User: What chemical problem does this site on the anti-sigma factor antagonist from Chlamydiota pose for a minibinder?

The target sequence is: MTLNVKVEEKAEKTILHLEGRLDAISAPTLDQKLMDLMRQKRKKILLDFSQVDYLSSAGMRLLLSFTKQLKHQEGRLTSYAMNEEVLEIIRMAGFDRILNIFSNEEDAFKSSSD

The starting binder is: MTPDEREAARFIEELKRAADRLEAEGLTDLEVLNALFPRGMAFVYESGTRAAVEAFRDYVEDWIK

Predicted starting complex, target first:
């Protein structure tokens, strides 16, 4: 019941490769990493969900919060490679148009380019 | 405006007032969202209507802007 986060710097963007579960127990880990990146002036952040097998309401709230925070800092939070179970929960709530979600890294990377 | 749309609008106005109070108290974006998101999702789930889904989604989108 943990979340592993691996950081990859690629050009002006930061990719966080996530593995495991994004839930109430693990959300603080991602929260702290995102806050640290923002303190370092890293404003274009991509989240790789390819190895994430669970997203809870707490995880969704974290994604919405940082979408707002980065937008207000003239940056962008982008997510990609979510599985169908995660996507369906997001779509049922109607948040798929609010969370910048892409099916693959290439499209997410192009979207986050200014 | 349909009855479902009217009910959703009233609910959203209550959420807006609650959010304004929490923000005035100095709560962070995450703290406000943590306090109000469960209420919004409960409304969406219990209503089961497109009006509820759309109203809450529109509110969250606007709050992010």
């Amino acid at each position: 019941m943990t979340l592993n986060v691996k950081v990859e710097e690629k050009a002006e963007k930061t990719i966080l490769h996530l593995e495991g579960r994004l839930d109430a127990i693990s959300a603080p880990t991602l929260d702290q990493k995102l806050m640290d990146l923002m303190r370092q002036k890293r404003k274009k952040i991509l989240l790789d969900f390819s190895q994430v097998d669970y997203l809870s309401s707490a995880g969704m709230r974290l994604l919405l919060s940082f979408t707002k925070q980065l937008k207000h800092q003239e940056g962008r939070l982008t997510s990609y490679a979510m599985n169908e179970e995660v996507l369906e929960i997001i779509r049922m709530a109607g948040f798929d148009r609010i969370l910048n979600i892409f099916s693959n890294e290439e499209d997410a990377f192009k979207s986050s380019s200014d | 405006m349909t009855p479902d749309e009217r009910e959703a609008a009233r609910f959203i106005e209550e959420l807006k007032r609650a959010a304004d109070r929490l923000e005035a108290e100095g709560l962070t974006d995450l703290e406000v969202l943590n306090a109000l998101f469960p209420r919004g999702m409960a409304f969406v789930y219990e209503s089961g209507t497109r009006a509820a889904v759309e109203a809450f989604r529109d509110y969250v989108e606007d709050w992010i802007k």

Advisor: The site mixes oily side chains with positive charges, so a binder must cover the former without stranding the latter away from water or a partner. The target's helical Leu64 and its loop residues Phe95 and Ile98 offer hydrophobic surface, alongside Arg61, Lys68 and Arg97. The binder meets them with its second and third helices. All structures and outcomes here are computed, and none has been measured experimentally.

User: Taking the starting binder as the baseline, what does Phe37Pro do in its second helix?

Advisor: It is predicted to weaken binding. The phenylalanine lies against the target's Arg61, Leu64 and Phe95, while the proline variant cannot be placed reliably. Proline removes the aromatic ring and a backbone hydrogen-bond donor, so both packing and helix shape may suffer.

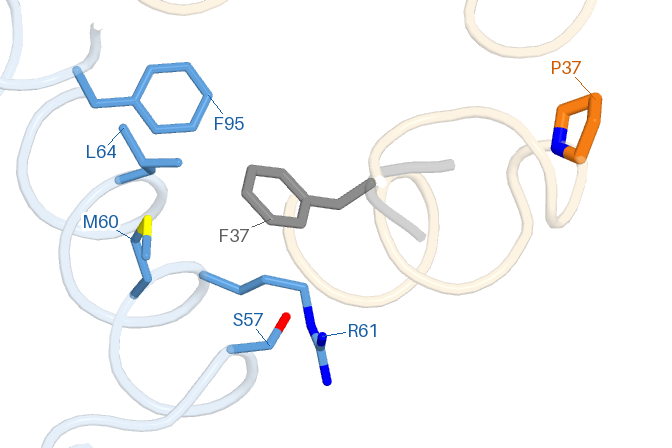
Phe37Pro, laid onto the earlier pose, with the old side chain gray, the new one orange, and target residues including Arg61, Leu64 and Phe95 blue. Throughout, dashed lines are the polar contacts of just the one model drawn; the discussion ignores those that don't recur across predictions.

User: What about Lys65Ala, at the binder's C-terminus?

Advisor: This replacement is predicted to be neutral, and the baseline stays. Either residue forms a backbone hydrogen bond with the target's His72, which apparently does not require the lysine side chain.

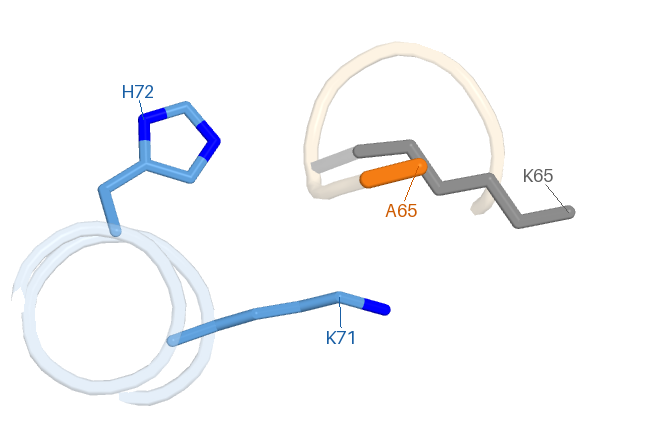
Lys65Ala with the target's Lys71 and His72.

User: And Leu33Arg, in the second helix?

Advisor: That is a predicted loss. Leucine touches the target's Arg61, Leu64 and Ser65, but arginine leaves the binder's position uncertain. A positive charge probably fits poorly between an oily side chain and another arginine.

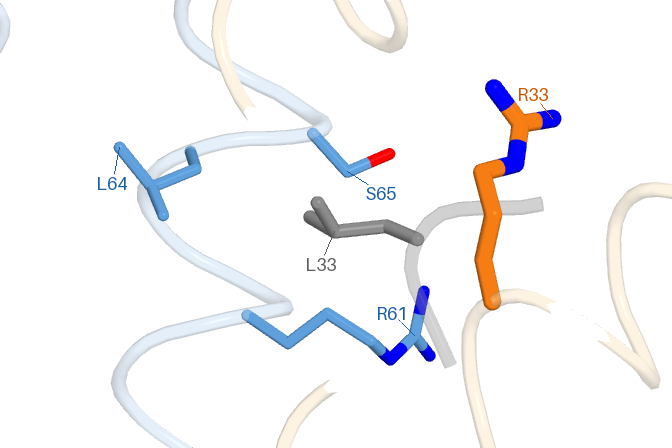
Leu33Arg with the target's Arg61, Leu64 and Ser65.

User: How does Arg57Met fare in the third helix?

Advisor: The variant is predicted to bind more weakly. The binder's arginine rests against the target's Gly94 and Arg97, despite the neighboring like charge. Methionine removes that potential repulsion but yields no dependable arrangement, suggesting that the arginine contributes more than it costs.

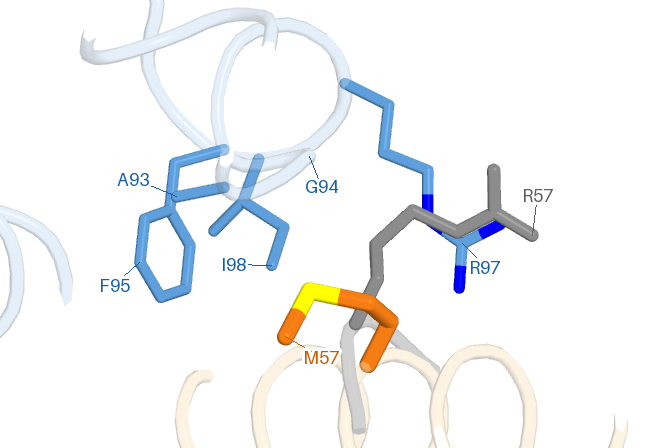
Arg57Met with the target's Gly94, Phe95 and Arg97.

User: What happens with Arg21Glu, in the first helix?

Advisor: It is predicted to strengthen binding and becomes the baseline. Neither residue touches the target consistently. Elsewhere, the binder's Met41 reaches the target's Phe95 and its Trp63 reaches the target's Ser65, while its Leu33 leaves the target's Leu64. A more negative binder may suit this positive site, though the contacts establish no cause.

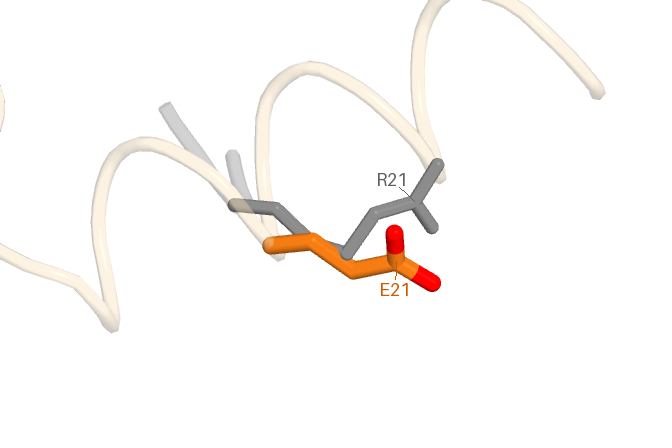
Arg21Glu, with no target residue near enough to draw.

User: With Glu21 in place, what does Arg50Pro do in the third helix?

Advisor: The predicted effect is neutral, so it is not adopted. Neither side chain holds a lasting contact with the target, although the binder's Arg57 now touches the target's Phe95. Proline may be tolerated because it sits near the start of the helix, where its missing hydrogen-bond donor matters less.

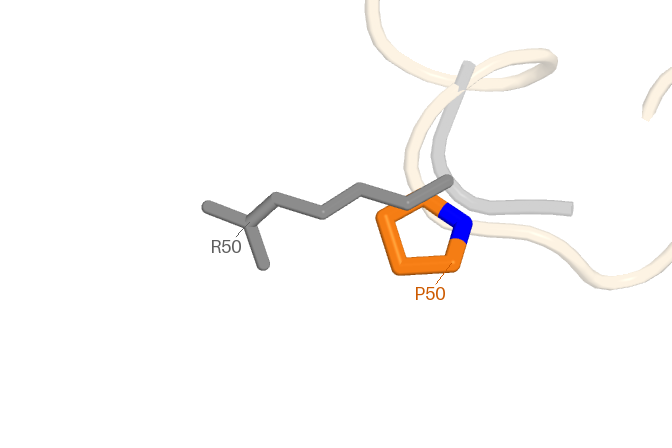
Arg50Pro, with no target residue within drawing range.

User: What about Phe37Leu?

Advisor: A large loss is predicted. In this baseline the ring spans the target's Ser57, Arg61, Leu64 and Phe95, and with leucine no trustworthy placement emerges. Leucine is hydrophobic and suits helices, so this result and the proline one together suggest a need for the broad aromatic surface.

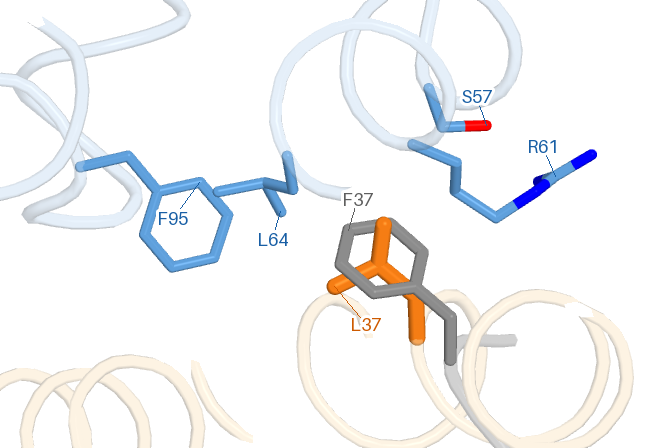
Phe37Leu with the target's Ser57, Arg61, Leu64 and Phe95.

User: And Lys65Ser?

Advisor: It is computed to be unfavorable. The backbone hydrogen bond with the target's His72 survives. The binder's Leu33 and Ile64 gain contact with the target's Leu64, and its Asp58 forms a salt bridge with the target's Arg97. However, the two contacts that arrived with Glu21 disappear, which may outweigh those additions.

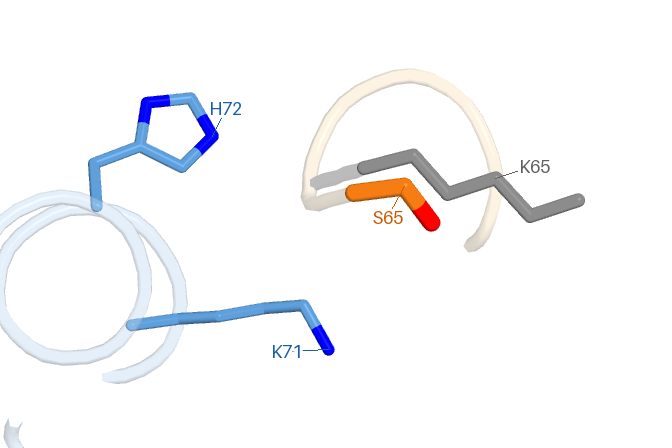
Lys65Ser with the target's Lys71 and His72.

User: What does Arg57Trp do?

Advisor: This variant is predicted to bind much more weakly. Where arginine lies along the target's Gly94 and Arg97, tryptophan gives no clear bound arrangement. Its rigid rings may fit the loop poorly, but bulk alone would not explain the methionine result.

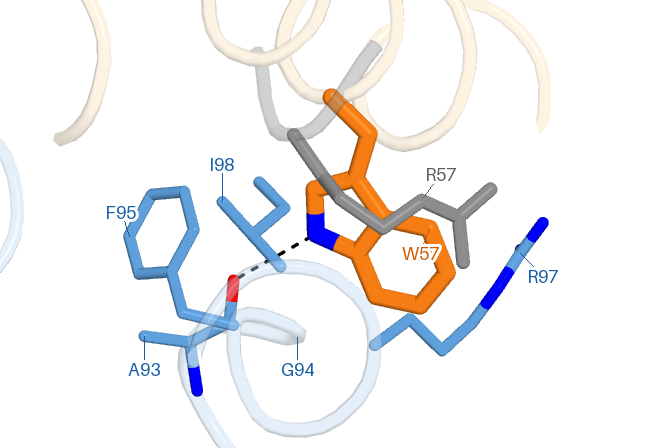
Arg57Trp with the target's Gly94, Phe95 and Arg97.

User: How does Lys65Ala fare on the baseline carrying Glu21?

Advisor: Here it is predicted to be deleterious. The backbone bond with the target's His72 persists, and the binder's Leu33 and Ile64 meet the target's Leu64. As with serine, the binder's Met41 and Trp63 lose the target's Phe95 and Ser65, respectively. Alanine's earlier neutrality suggests that its cost depends on how the rest of the binder sits.

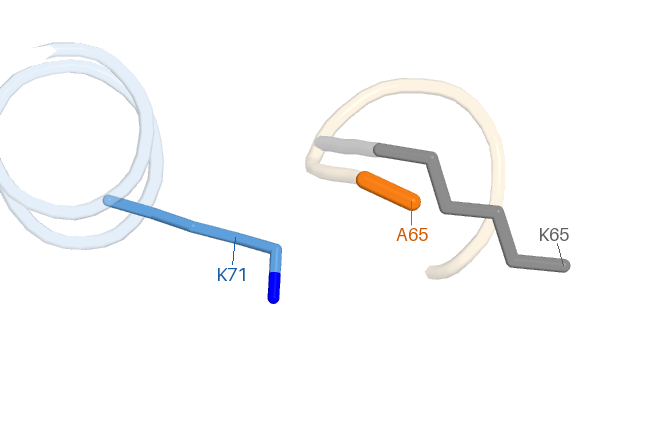
Lys65Ala with the target's Lys71.

User: What about Asn34Gln, in the second helix?

Advisor: It brings a large predicted gain and becomes the baseline. Asparagine hydrogen-bonds to the target's Arg61, whereas glutamine nestles against that residue. The binder's Leu30 also reaches the target's Gln69, while its Lys65 loses the bond with the target's His72. The extra methylene may improve the fit, and glutamine generally favors helices more than asparagine does.

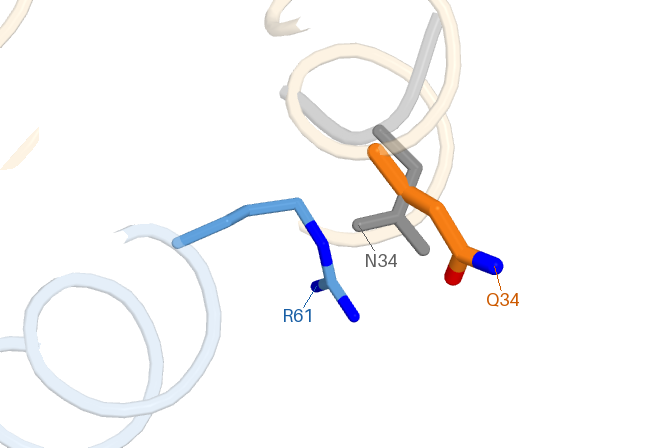
Asn34Gln with the target's Arg61.

User: From there, what does Val53Leu do in the third helix?

Advisor: It is computed to be strongly unfavorable. Valine touches the target's Ala93, while leucine meets Gly94 instead, and the binder's Lys65 regains its bond with the target's His72. The longer side chain may push the helix out of a snug fit.

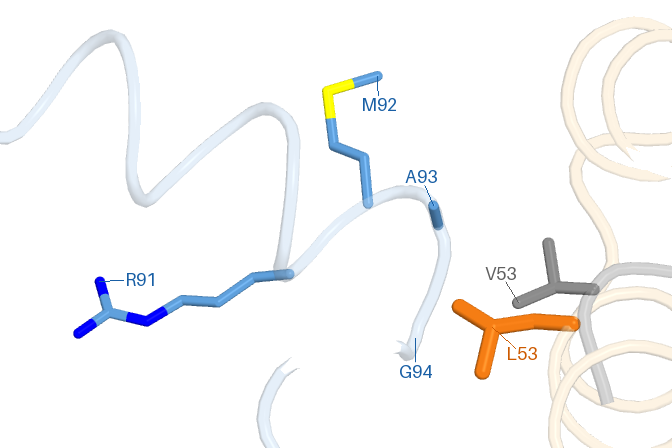
Val53Leu with the target's Met92, Ala93 and Gly94.

User: And Trp63Glu, near the end of that helix?

Advisor: The replacement is predicted to weaken binding greatly. Tryptophan covers the target's Ser65 and Lys68 and forms a backbone hydrogen bond with that lysine. The glutamate variant has no reliable position on the target. Although glutamate could pair with lysine, its charge probably cannot replace the broad ring surface.

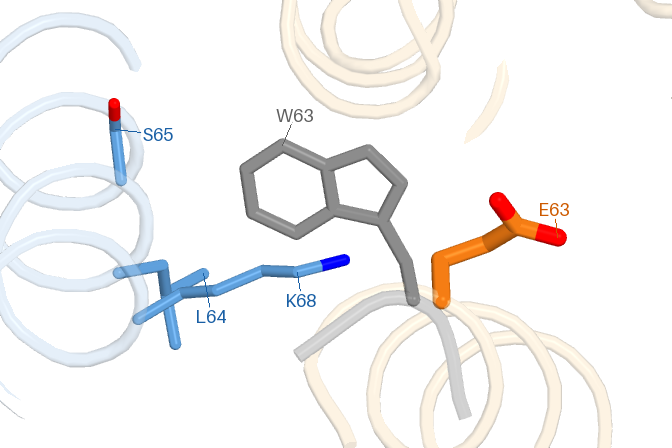
Trp63Glu with the target's Leu64, Ser65 and Lys68.

User: How does Arg57Tyr fare?

Advisor: It is predicted to be strongly deleterious. Arginine's contacts with the target's Gly94 and Arg97 give way to an uncertain complex. An aromatic ring can stack against arginine, but there is no sign that tyrosine does so here.

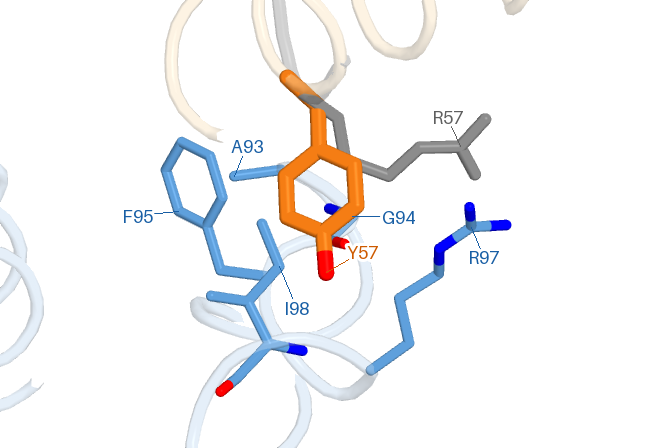
Arg57Tyr, laid onto the earlier pose, with the target's Gly94, Phe95 and Arg97.

User: What about Arg57Lys?

Advisor: The predicted loss is large. Lysine keeps the positive charge, yet no convincing fit against the target's Gly94 and Arg97 results. Arginine's flat guanidinium group, which can stack even with another arginine, may be what all these replacements lack.

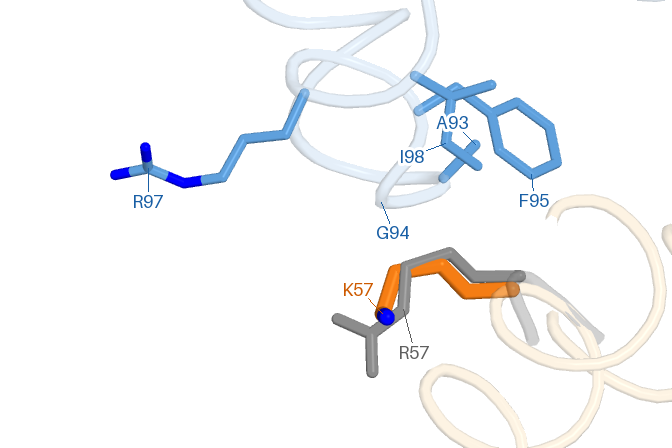
Arg57Lys with the target's Gly94, Phe95 and Arg97.

User: And Arg57Trp, now that Gln34 is present?

Advisor: It is again predicted to bind far more weakly. The baseline arginine still touches the target's Gly94 and Arg97, and the tryptophan variant still cannot be positioned with confidence. Gln34 does not appear to compensate.

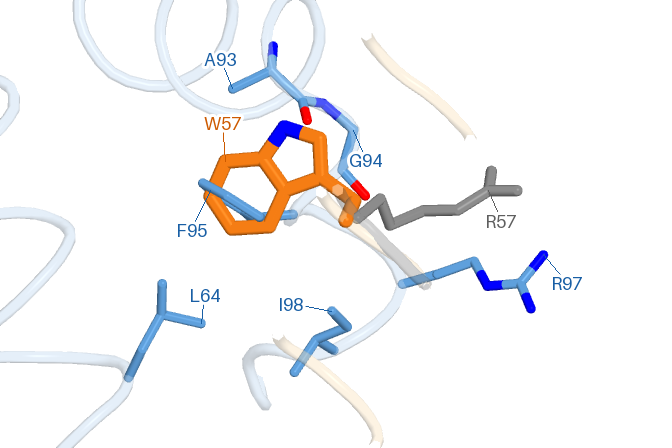
Arg57Trp, laid onto the earlier pose, with the target's Gly94, Phe95 and Arg97.

User: What does Val60Thr do in the third helix?

Advisor: It is computed to be highly unfavorable. Valine sits against the target's Leu64 and Phe95, while threonine leaves the arrangement in doubt. The two have similar shapes, so the likely cost is burying a hydroxyl among oily groups that cannot hydrogen-bond to it.

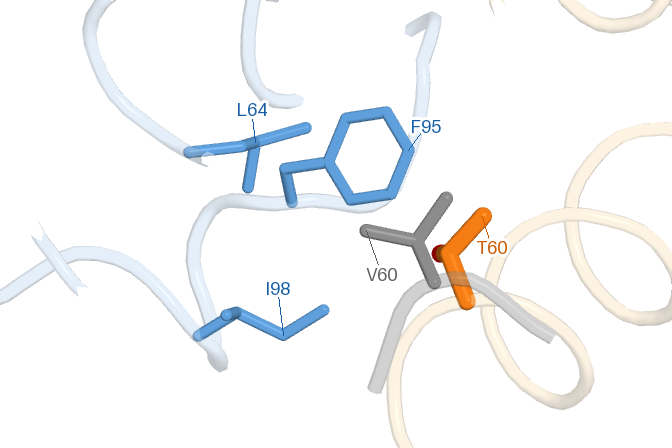
Val60Thr with the target's Leu64, Phe95 and Ile98.

User: How about Gln34Trp?

Advisor: That gives a large predicted loss. Glutamine touches only the target's Arg61, whereas tryptophan adds a backbone hydrogen bond there and reaches the target's Leu62 and Ser65. The binder's Leu30 and Met41 gain the target's Ser65 and Ala93, respectively. However, the binder's Val53 leaves that alanine, and its Ile64 loses a backbone bond with the target's His72. The bulky ring may gain local contact by shifting the wider interface.

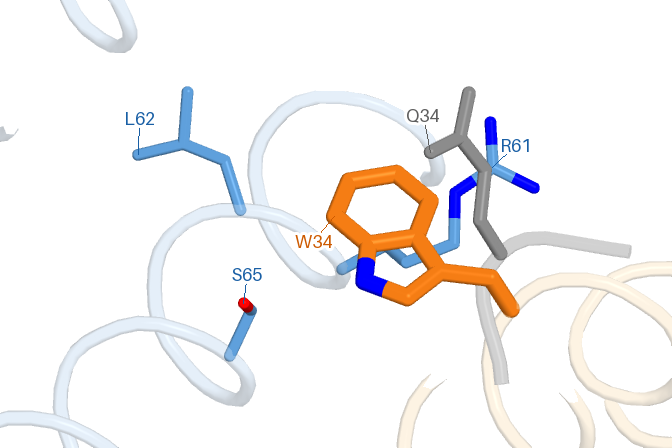
Gln34Trp with the target's Arg61, Leu62 and Ser65.

User: And Leu33Phe?

Advisor: It is predicted to be beneficial and becomes the baseline. Leucine by now only grazes the target's Arg61, while phenylalanine lies against both that arginine and the target's Leu64. The binder's Gln34 gains a backbone hydrogen bond with the same arginine, and its Val60 reaches the target's Ile98. The ring plausibly fills spare room without the charge that Leu33Arg introduces.

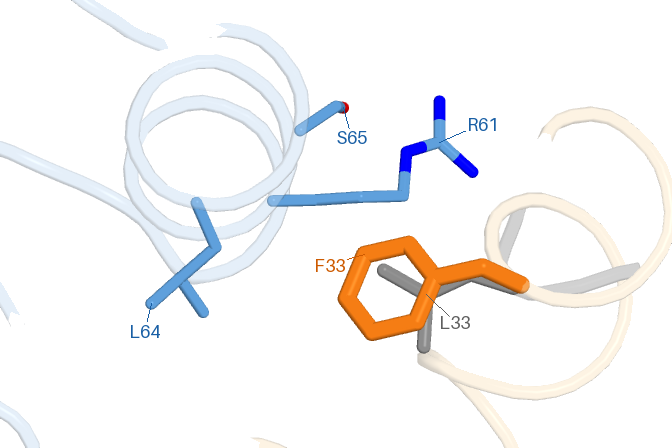
Leu33Phe with the target's Arg61, Leu64 and Ser65.

User: Which design is best overall?

Advisor: The one combining Arg21Glu, Asn34Gln and Leu33Phe. It is predicted to bind much more tightly than the starting binder, with a confidently modelled interface.

Its sequence is: MTPDEREAARFIEELKRAADELEAEGLTDLEVFQALFPRGMAFVYESGTRAAVEAFRDYVEDWIK

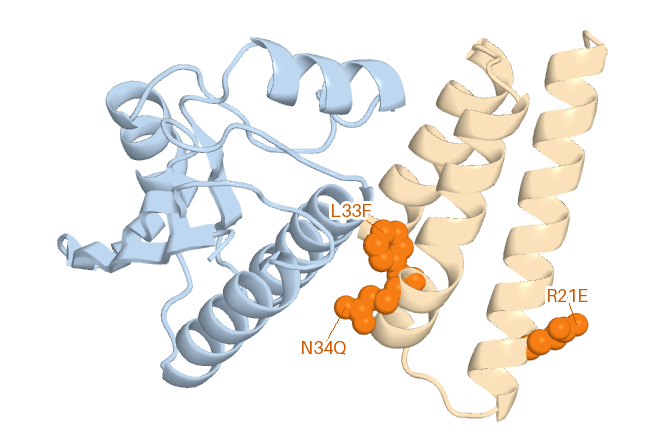
The final complex, with the target pale blue, the binder pale orange and the side chains that differ from the start as orange spheres.

User: What does this target want from a binder?

Advisor: The predictions favor a closely fitted hydrophobic center over the target's Leu64, Phe95 and Ile98. On the binder, that means aromatic Phe33 and Phe37 and nonpolar Val60, with compact Val53 beside the target's Ala93. They also favor the binder's Gln34 against the target's Arg61, its broad Trp63 against the target's Lys68, and its Arg57 along the target's loop, despite the like charge nearby.

In the final model, the binder's Asp29 pairs with the target's Lys68, and its Asp58 and Glu61 with the target's Arg97, although no variant tests those positions. The binder's Glu21 and Lys65 are also favored, for less certain reasons.

The predictions argue against shrinking the binder's Phe37 or Trp63, putting positive charge at its position 33 or a hydroxyl at 60, adding bulk beyond Gln34 or Val53, and replacing Arg57, even with lysine. Extra contacts appear to help only when the rest of the interface stays well seated.